Biochemist: The target is a DUF3081 domain-containing protein, possibly just one domain of it, and the binder is an antibody Fv.

Target sequence: MKHTLLRIANELNELILHSDARIECQFARHNDETFTVYLLHFDDRYELCISHLSISTNYSDEEAQEIYEQMKRVIAGEELINE

Starting heavy and light chains: VH: EVQLVESGGGLVQPGGSLRLSCAASGFTSSNYVMHWVRQAPGKGLEWVASINLGDLITYYADSVKGRFTISADTSKNTAYLQMNSLRAEDTAVYYCARTRARPVLKTTDPGDYWGQGTLVTVSS VL: DIQMTQSPSSLSASVGDRVTITCRASQSLATDLAWYQQKPGKAPKLLIYSATRLASGVPSRFSGSRSGTDFTLTISSLQPEDFATYYCQQYDYLSARLTFGQGTKVEIK

Predicted structure:
Amino acid sequence: MKHTLLRIANELNELILHSDARIECQFARHNDETFTVYLLHFDDRYELCISHLSISTNYSDEEAQEIYEQMKRVIAGEELINE
Amino acid sequence: EVQLVESGGGLVQPGGSLRLSCAASGFTSSNYVMHWVRQAPGKGLEWVASINLGDLITYYADSVKGRFTISADTSKNTAYLQMNSLRAEDTAVYYCARTRARPVLKTTDPGDYWGQGTLVTVSS
Amino acid sequence: DIQMTQSPSSLSASVGDRVTITCRASQSLATDLAWYQQKPGKAPKLLIYSATRLASGVPSRFSGSRSGTDFTLTISSLQPEDFATYYCQQYDYLSARLTFGQGTKVEIK
Repeated sequence: MKHTLLRIANELNELILHSDARIECQFARHNDETFTVYLLHFDDRYELCISHLSISTNYSDEEAQEIYEQMKRVIAGEELINE
Repeated sequence: EVQLVESGGGLVQPGGSLRLSCAASGFTSSNYVMHWVRQAPGKGLEWVASINLGDLITYYADSVKGRFTISADTSKNTAYLQMNSLRAEDTAVYYCARTRARPVLKTTDPGDYWGQGTLVTVSS
Repeated sequence: DIQMTQSPSSLSASVGDRVTITCRASQSLATDLAWYQQKPGKAPKLLIYSATRLASGVPSRFSGSRSGTDFTLTISSLQPEDFATYYCQQYDYLSARLTFGQGTKVEIK
């Protein structure tokens, strides 16, 4: 999962370079075994003008892929982050 | 309707252990964070621990780190607080609370809910 | 904790007075602030969420405001049932951390 998260983070950064959306990508260590990739999206339609998606090393490959596909749609301006 | 019900409080000797439960209903767990917050007699509110129900990552106040363990069973919508090496200063009402894991689109639902508390007394 | 400063620690006021309670919170990108009312022997009751939004069933005499990292709870016309302790609460969505102010005890003269 750590190598998968690194690949995802690199791909997200490349997508962000080509997007007009207000996006930040963060890669965070929680401990030696757990890392998280955050996609922060700034948009005035959110209650606090910000929301995020995250993928953790604790997720299954299926969960990680589903969230990654959602992250791409957000970067592309196709949807907002919702429950 | 969202409901949180704490249980497991009681009287325990210093150095003892106790396990609290917070049974939740009325919501799906993966989008939420569960917290334990305590209040010593005559004192203010103190955050103790949190668990993100999506990724199961845990967070602790310095005062309890190494002694307390927060966990969750998402199939039962229940969070737990395992309290070990209890001290007199751990005497408090323990509340569980729920918050959202991320900000949402504007809504009239505040997202934050509290239980009614369970009393833990640490005394000889 | 210097990240969450609530003032005053207590105040006395008469029915009908305008009461103001303040909190200064640490800065964060994804930080929410709430105000709670607590009466003796009871769990805290949510008054204000998202700094300014009134919770369901809370009287309109309660309001919240924000200026940068300074947050204010106002009771426009104090009522006898408003005798309670008030807490601000900061929630950081990224660290999953709650932080509480020290509380403000409001006493009716």

What does the site look like?

Structural biologist: It is mostly strands and neighbouring loops. Every structure and outcome here is computed, and nothing rests on measured binding. Numbering runs sequentially along each chain.

Heavy CDR-H3 lies across target Leu48, Ile50 and His52, while CDR-H2 reaches target His30, Asn58 and Tyr59. The light chain meets target Tyr38, Leu40, Phe42, Glu47 and Leu48.

Biochemist: In the first round, do heavy p.Leu105Ile and light p.Leu29Tyr weaken the interaction?

Structural biologist: No, the predicted interaction is essentially unaffected, so the starting design remains our reference, the best so far. In CDR-H3, isoleucine keeps leucine's contacts with target Tyr46 and Leu80 and adds Asn82. In CDR-L1, tyrosine still meets target Phe42, reaches Leu40 and Ile50, and hydrogen-bonds to Gln26. The added contacts bring no evident net benefit.

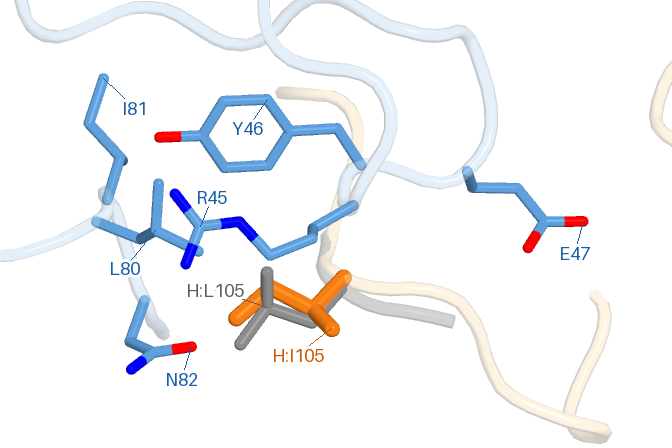
Heavy p.Leu105Ile near target Tyr46, Leu80 and Asn82, with the old side chain gray, the new one orange and target residues blue. These views use one predicted model apiece and draw its polar contacts as dashes; the discussion ignores those that don't recur across predictions.

Biochemist: Would heavy p.Tyr59Leu with heavy p.Leu105His be worth keeping?

Structural biologist: No, predicted binding declines. In the reference, heavy Tyr59 in CDR-H2 grazes target His30, and heavy Leu105 rests against target Tyr46 and Leu80. The variant cannot be placed reliably, so its contacts are unknown. Polar histidine may suit that hydrophobic patch poorly, but either substitution could be responsible.

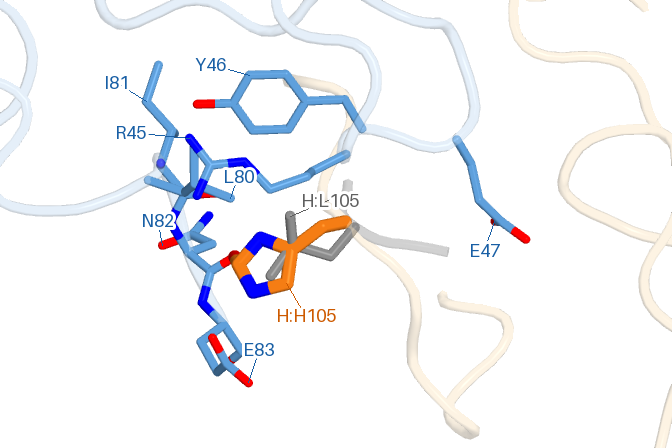
Heavy p.Leu105His near target Tyr46 and Leu80.

Biochemist: Does the variant with heavy p.Asp55Phe and heavy p.Arg102Leu hold the target more tightly?

Structural biologist: Seemingly not; its modelled grip loosens greatly, and no dependable arrangement emerges. Heavy Asp55 in CDR-H2 has a backbone hydrogen bond to target Asn58 and touches Tyr59, while heavy Arg102 in CDR-H3 lies against target His52 and Ile81. Two hydrophobic replacements may fit these partly polar surroundings badly.

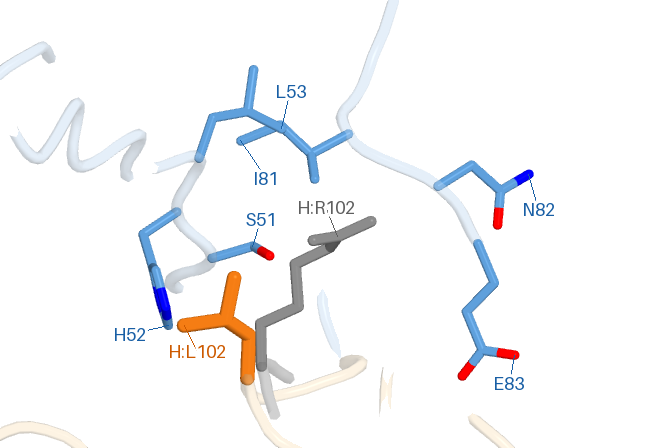
Heavy p.Arg102Leu, overlaid on the reference pose, near target His52 and Ile81.

Biochemist: Do heavy p.Gly54Lys and light p.Tyr93Phe weaken the interaction?

Structural biologist: No, it is predicted to tighten, and both enter the reference. In CDR-H2, glycine only brushes target Tyr59. Lysine packs against that ring, makes a backbone hydrogen bond to target Asn58 and forms a salt bridge with Glu63 on a target helix. Light residue 93 in CDR-L3 sheds its hydroxyl and stays against target Leu48, while light Arg53 gains packing with target Glu47. Lysine offers the readiest explanation, though this round does not isolate it.

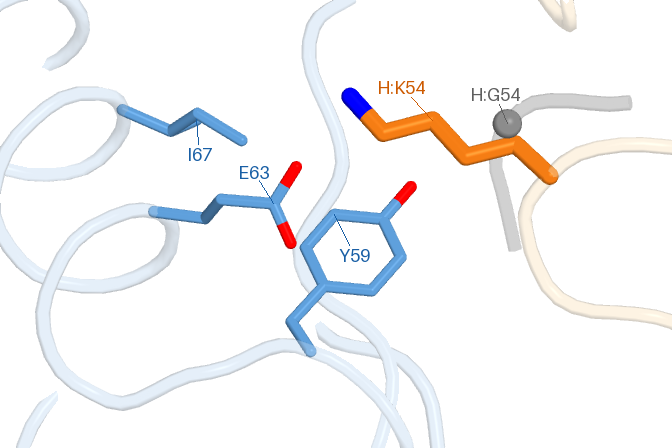
Heavy p.Gly54Lys near target Tyr59 and Glu63.

Biochemist: If heavy p.Asp55Arg and light p.Arg53Asp were adopted, would they be worth keeping?

Structural biologist: No, computed binding falls sharply, leaving the pose uncertain. Heavy Asp55 now hydrogen-bonds to target Ser56 as well as Asn58, and light Arg53 in CDR-L2 forms a salt bridge with target Glu47. Reversing both charges could create repulsion twice: aspartate facing target Glu47, and arginine beside heavy Lys54.

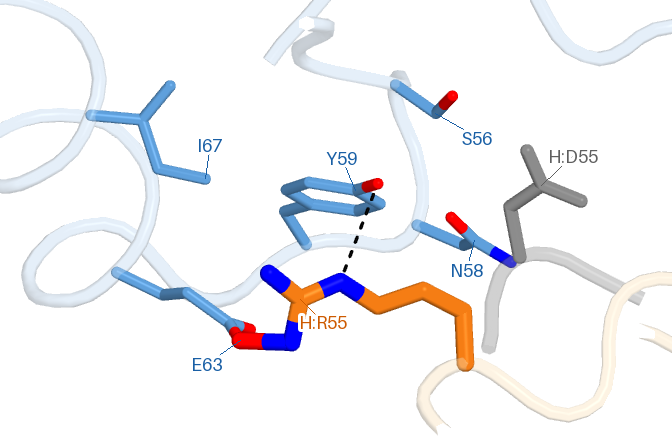
Heavy p.Asp55Arg near target Ser56, Asn58 and Tyr59.

Biochemist: Take heavy p.Ala101Asn and p.Lys106His with light p.Leu29Arg and p.Ser50Tyr. Does that variant hold on more tightly?

Structural biologist: Seemingly yes, by prediction, and it becomes the reference. Light residue 29 exchanges a glancing contact with target Phe42 for a salt bridge to Glu24. In CDR-L2, light Tyr50 gives up serine's hydrogen bond to target Glu47, but its broad ring covers both Glu47 and Leu48. In CDR-H3, heavy residue 101 still skims target His52, and heavy residue 106 has no lasting contact before or after. Heavy Pro103 loses its hold on target Ser51. The contacts point toward the light chain substitutions, but credit belongs to the group.

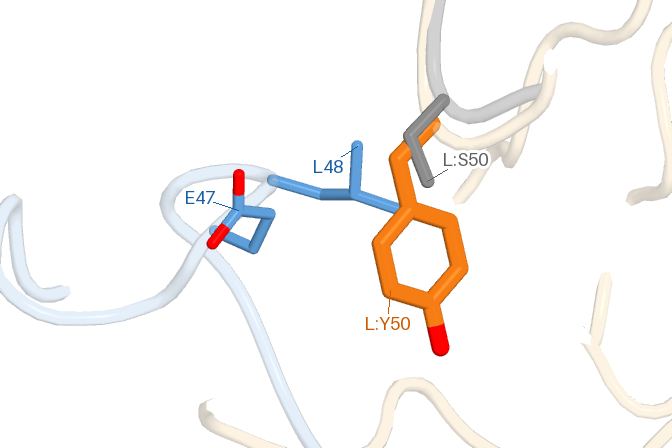
Light p.Ser50Tyr near target Glu47 and Leu48.

Biochemist: Do light p.Arg29Glu and light p.Phe93Leu weaken the interaction?

Structural biologist: Yes, they weaken it in the prediction. Glutamate loses arginine's salt bridge to target Glu24, whose charge it shares, and finds no other steady partner. Light residue 93 only grazes target His52 in either form, so the lost charge pair is the visible difference, although removing the ring may also matter.

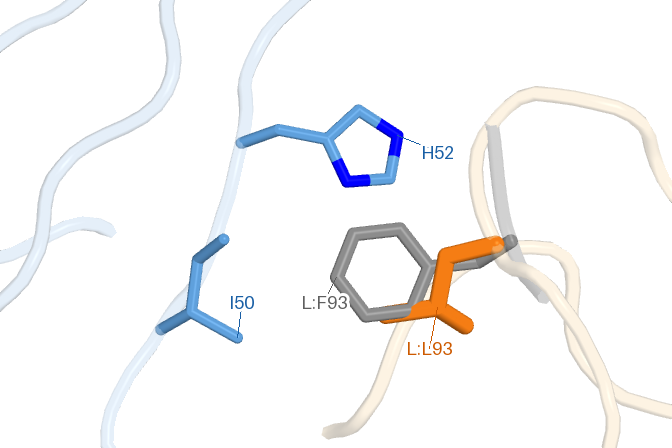
Light p.Phe93Leu near target Ile50 and His52.

Biochemist: Would heavy p.Asp55Glu with light p.Asp32Tyr be worth adopting?

Structural biologist: No, binding is expected to decline. The longer glutamate keeps a hydrogen bond to target Ser56 and adds others to Ser54 and Tyr59, but the backbone bond to Asn58 disappears. In CDR-L1, tyrosine leans on target Leu48, which aspartate scarcely reaches. These mostly richer contacts do not explain the decline.

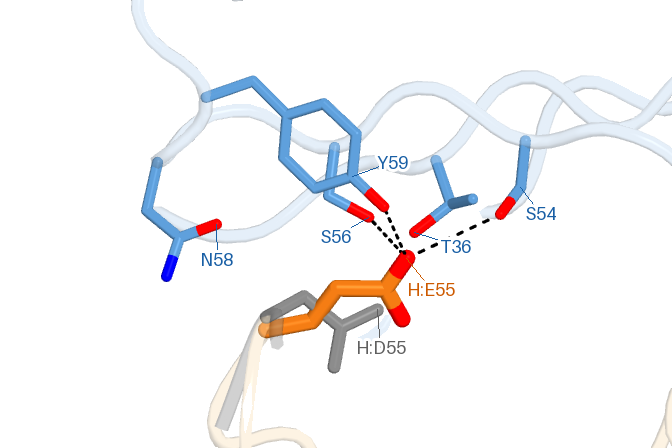
Heavy p.Asp55Glu near target Ser54, Ser56, Asn58 and Tyr59.

Biochemist: Is the grip tighter with heavy p.Leu56Glu, p.Ile57Val and p.Arg102Tyr plus light p.Leu94Val?

Structural biologist: Seemingly not; the predicted grip is far looser, with no trustworthy pose. Heavy Leu56 in CDR-H2 has no steady partner, but heavy Ile57 sits against target His30 and Thr34, and light Leu94 in CDR-L3 against target Tyr38, Leu40 and His52. Smaller valines could leave gaps. Tyrosine also cannot reproduce the salt bridge to target Glu83 made by heavy Arg102, which additionally bonds to the target Asn82 backbone.

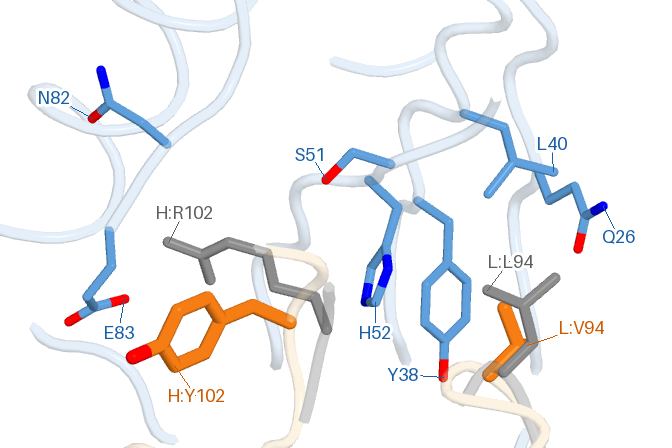
Heavy p.Arg102Tyr and light p.Leu94Val, overlaid on the reference pose, near target Tyr38, Leu40, His52 and Glu83.

Biochemist: Do heavy p.Ile57Ser and p.Leu105Ala with light p.Arg29Pro and p.Leu94Ile weaken the interaction?

Structural biologist: Yes, severely in the model, and the new contacts cannot be read with confidence. Serine and alanine remove hydrophobic bulk, respectively from beside target His30 and Thr34 and from beside target Tyr46, Leu80 and Asn82. Proline cannot pair with target Glu24, and isoleucine changes the shape facing target Tyr38 and Leu40. Any of these may contribute.

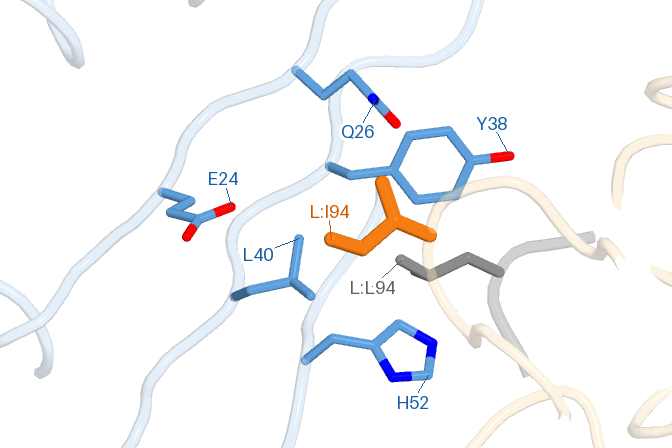
Light p.Leu94Ile near target Tyr38, Leu40 and His52.

Biochemist: Would heavy p.Lys54Tyr and p.Leu105Ile with light p.Leu33Phe and p.Phe93Tyr be worth keeping?

Structural biologist: No, predicted binding drops steeply, and the placement is unresolved. Losing heavy Lys54 removes the salt bridge to target Glu63. Light Leu33 has no stable target contact, so a larger residue might act by disturbing CDR-L1. Heavy Ile105 and light Tyr93 both occur in earlier designs with defined poses, making them less obvious suspects.

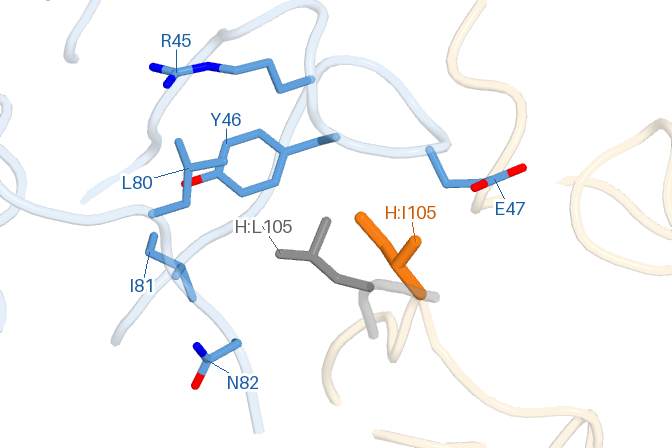
Heavy p.Leu105Ile, overlaid on the reference pose, near target Tyr46, Leu80 and Asn82.

Biochemist: Does the heavy p.Asp112Asn variant hold on more tightly?

Structural biologist: Seemingly yes; its predicted grip is much tighter, and it becomes the reference. Neither side chain at this CDR-H3 position steadily touches the target, so the effect appears indirect. Elsewhere, heavy Tyr59 settles against target His30, and light Thr31 packs against target Leu48 and hydrogen-bonds to its backbone. Heavy Arg102 loses its bond to target Asn82, heavy Val104 its packing with target Glu83, and light Leu94 its packing with target His52. Removing a negative charge may reshape the loop or ease the approach to an acidic target.

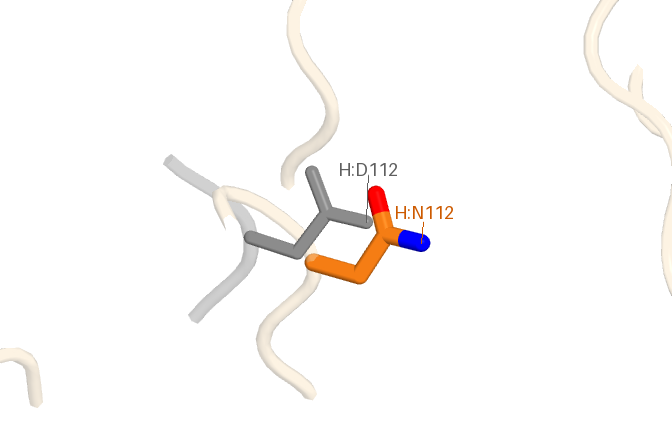
Heavy p.Asp112Asn, with no target residue close enough to be drawn.

Biochemist: Does heavy p.Lys54Ile weaken the interaction?

Structural biologist: Yes, the computed interaction weakens. Isoleucine still lies against target Tyr59 and makes a backbone hydrogen bond to Asn58, but the salt bridge to Glu63 is gone. Heavy Asn101 also loses the backbone bond it now makes to target His52. This lone substitution suggests that lysine's charge matters beyond its packing.

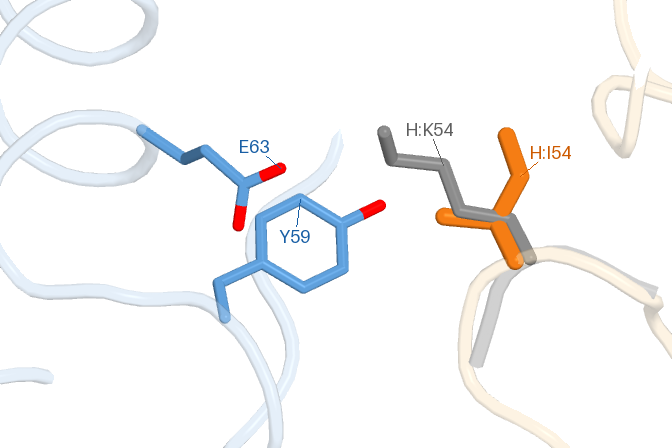
Heavy p.Lys54Ile near target Tyr59 and Glu63.

Biochemist: Would heavy p.Pro103Gln with light p.Phe93Thr be worth adopting?

Structural biologist: No, modelled binding declines greatly. In this reference, light Phe93 nestles against target Leu40, Ile50 and His52, whereas the small, polar threonine merely brushes His52. Glutamine keeps proline's contact with target Leu48 but may leave CDR-H3 more flexible. Heavy Tyr59 loses its packing with target His30, and regained contacts at heavy Val104 and light Leu94 apparently fail to compensate.

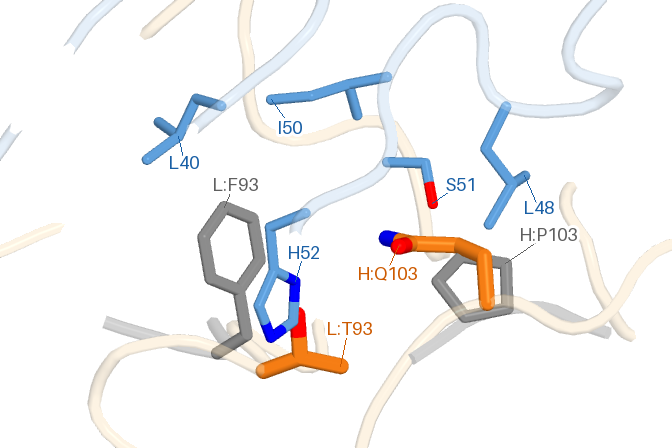
Heavy p.Pro103Gln and light p.Phe93Thr near target Leu40, Leu48, Ile50 and His52.

Biochemist: Do heavy p.Asp55Gly and light p.Arg29Lys give a tighter hold?

Structural biologist: Seemingly not; the hold is predicted to loosen drastically, without a convincing pose. Glycine removes the side chain that bonds to target Ser56 and may slacken CDR-H2. Light Arg29 now only skims target Phe42 and Ile50, and lysine preserves its charge, so glycine is the likelier cause, though unproven.

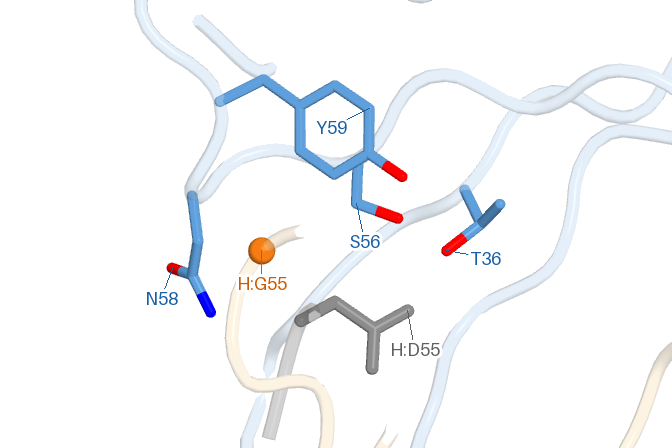
Heavy p.Asp55Gly near target Ser56 and Asn58.

Biochemist: Do heavy p.Asp55Glu and p.Arg102Gln with light p.Arg29Thr and p.Arg53Ser weaken the interaction?

Structural biologist: Yes, the predicted loss is large. Glutamate trades the hydrogen bond to target Ser56 for bonds to Ser54 and Tyr59. Glutamine stays against target His52 and adds bonds to it and Ser51. However, light Ser53 cannot form the salt bridge to target Glu47, and light Thr29 has no steady partner. Light Thr31 also lets go of target Leu48, and heavy Asn101 loses its bond to target His52. New hydrogen bonds must repay the cost of displacing water, and these apparently cannot offset the losses.

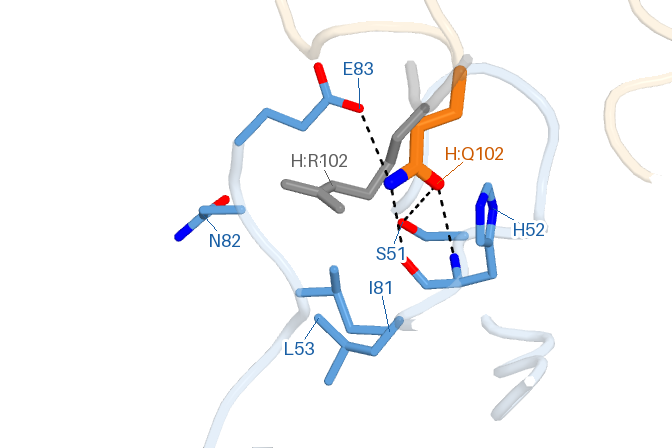
Heavy p.Arg102Gln near target Ser51 and His52.

Biochemist: Would heavy p.Tyr59Phe with heavy p.Pro103Phe be worth keeping?

Structural biologist: No, expected binding is far poorer. Heavy residue 59 still meets target His30 without its hydroxyl, and heavy Phe103 reaches target Glu47 as well as Leu48. Yet heavy Asn101 again loses its backbone bond to target His52. Proline may be valuable for shaping the loop, although neither of its replacements occurs alone.

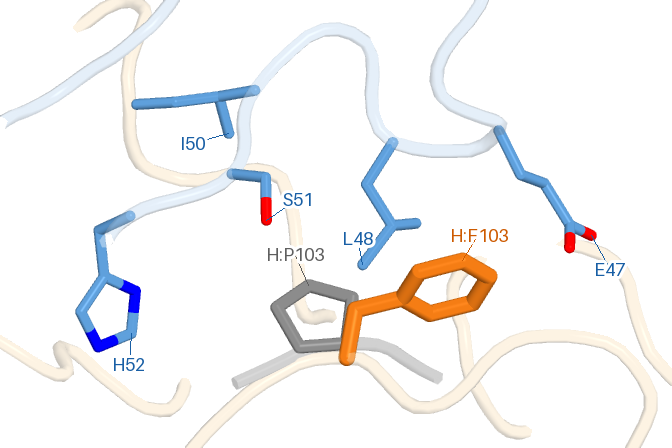
Heavy p.Pro103Phe near target Glu47 and Leu48.

Biochemist: Does the variant with heavy p.Tyr59Phe, p.Arg102Tyr and p.Leu105Met plus light p.Leu94Ile hold on more tightly?

Structural biologist: Seemingly not; its computed grip is much looser. Heavy Phe59 stays against target His30. Heavy Tyr102 keeps target His52, adds Ile81 and Asn82, and hydrogen-bonds to Ser51, while heavy residue 105 has only marginal contact either way. Light Ile94 retains target Tyr38 and Leu40 and gains a backbone bond to Tyr38, but loses Gln26. The bond from heavy Asn101 to target His52 also goes. The contacts do not clearly account for so large a decline.

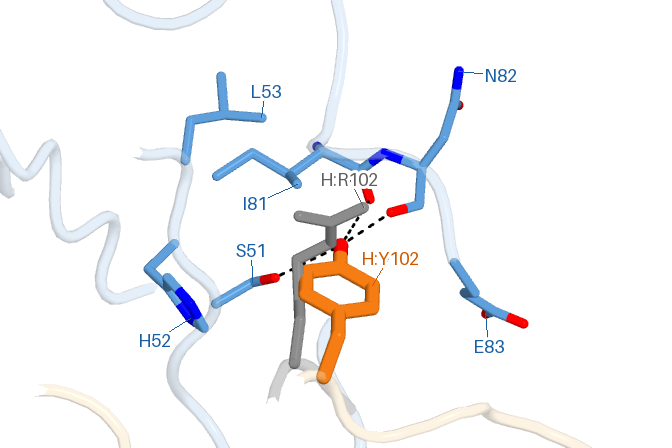
Heavy p.Arg102Tyr near target Ser51, His52, Ile81 and Asn82.

Biochemist: Which design comes out best overall?

Structural biologist: The reference from round twelve, predicted to bind far better than the start, with a confidently modelled interface. It carries heavy p.Gly54Lys, p.Ala101Asn, p.Lys106His and p.Asp112Asn, and light p.Leu29Arg, p.Ser50Tyr and p.Tyr93Phe.

Final sequences: VH: EVQLVESGGGLVQPGGSLRLSCAASGFTSSNYVMHWVRQAPGKGLEWVASINLKDLITYYADSVKGRFTISADTSKNTAYLQMNSLRAEDTAVYYCARTRNRPVLHTTDPGNYWGQGTLVTVSS VL: DIQMTQSPSSLSASVGDRVTITCRASQSRATDLAWYQQKPGKAPKLLIYYATRLASGVPSRFSGSRSGTDFTLTISSLQPEDFATYYCQQYDFLSARLTFGQGTKVEIK

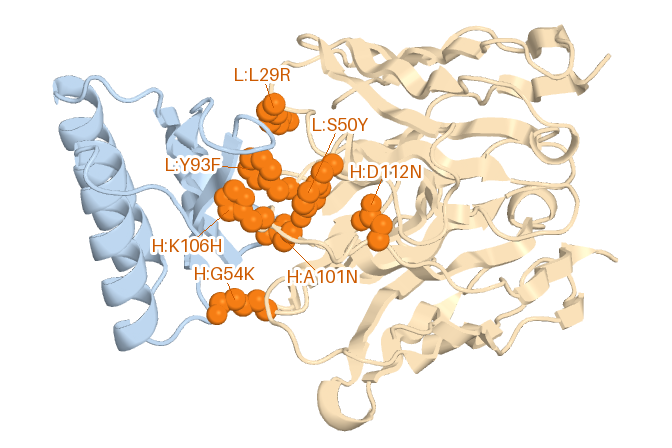
The whole final complex, with the target pale blue, the binder pale orange and side chains that differ from the start as orange spheres.

Biochemist: What does this target want from a binder?

Structural biologist: The predictions favor hydrophobic packing across the strands, flanked by positive charges that meet the target's acids. Aromatic light Phe93 covers target Leu40, Ile50 and His52, and aliphatic light Leu94 meets target Gln26, Tyr38 and Leu40. Heavy Pro103 and light Thr31, Asp32 and Tyr50 surround target Leu48, while heavy Ile57 and Tyr59 cover target His30. Heavy Lys54 pairs with target Glu63, and light Arg53 with target Glu47.

They also favor a short, polar aspartate at heavy 55 for target Ser56 and Asn58, a CDR-H3 that holds heavy Arg102 and the Asn101 backbone against target His52, and neutral asparagine over aspartate at heavy 112. Only the preferences at heavy 54 and 112 rest on single substitutions; the others are inferred from combinations and contacts.

The predictions weigh against removing those salt bridges, shrinking the hydrophobic side chains, or replacing heavy Asp55, Arg102 or Pro103, even when the replacement makes more contacts.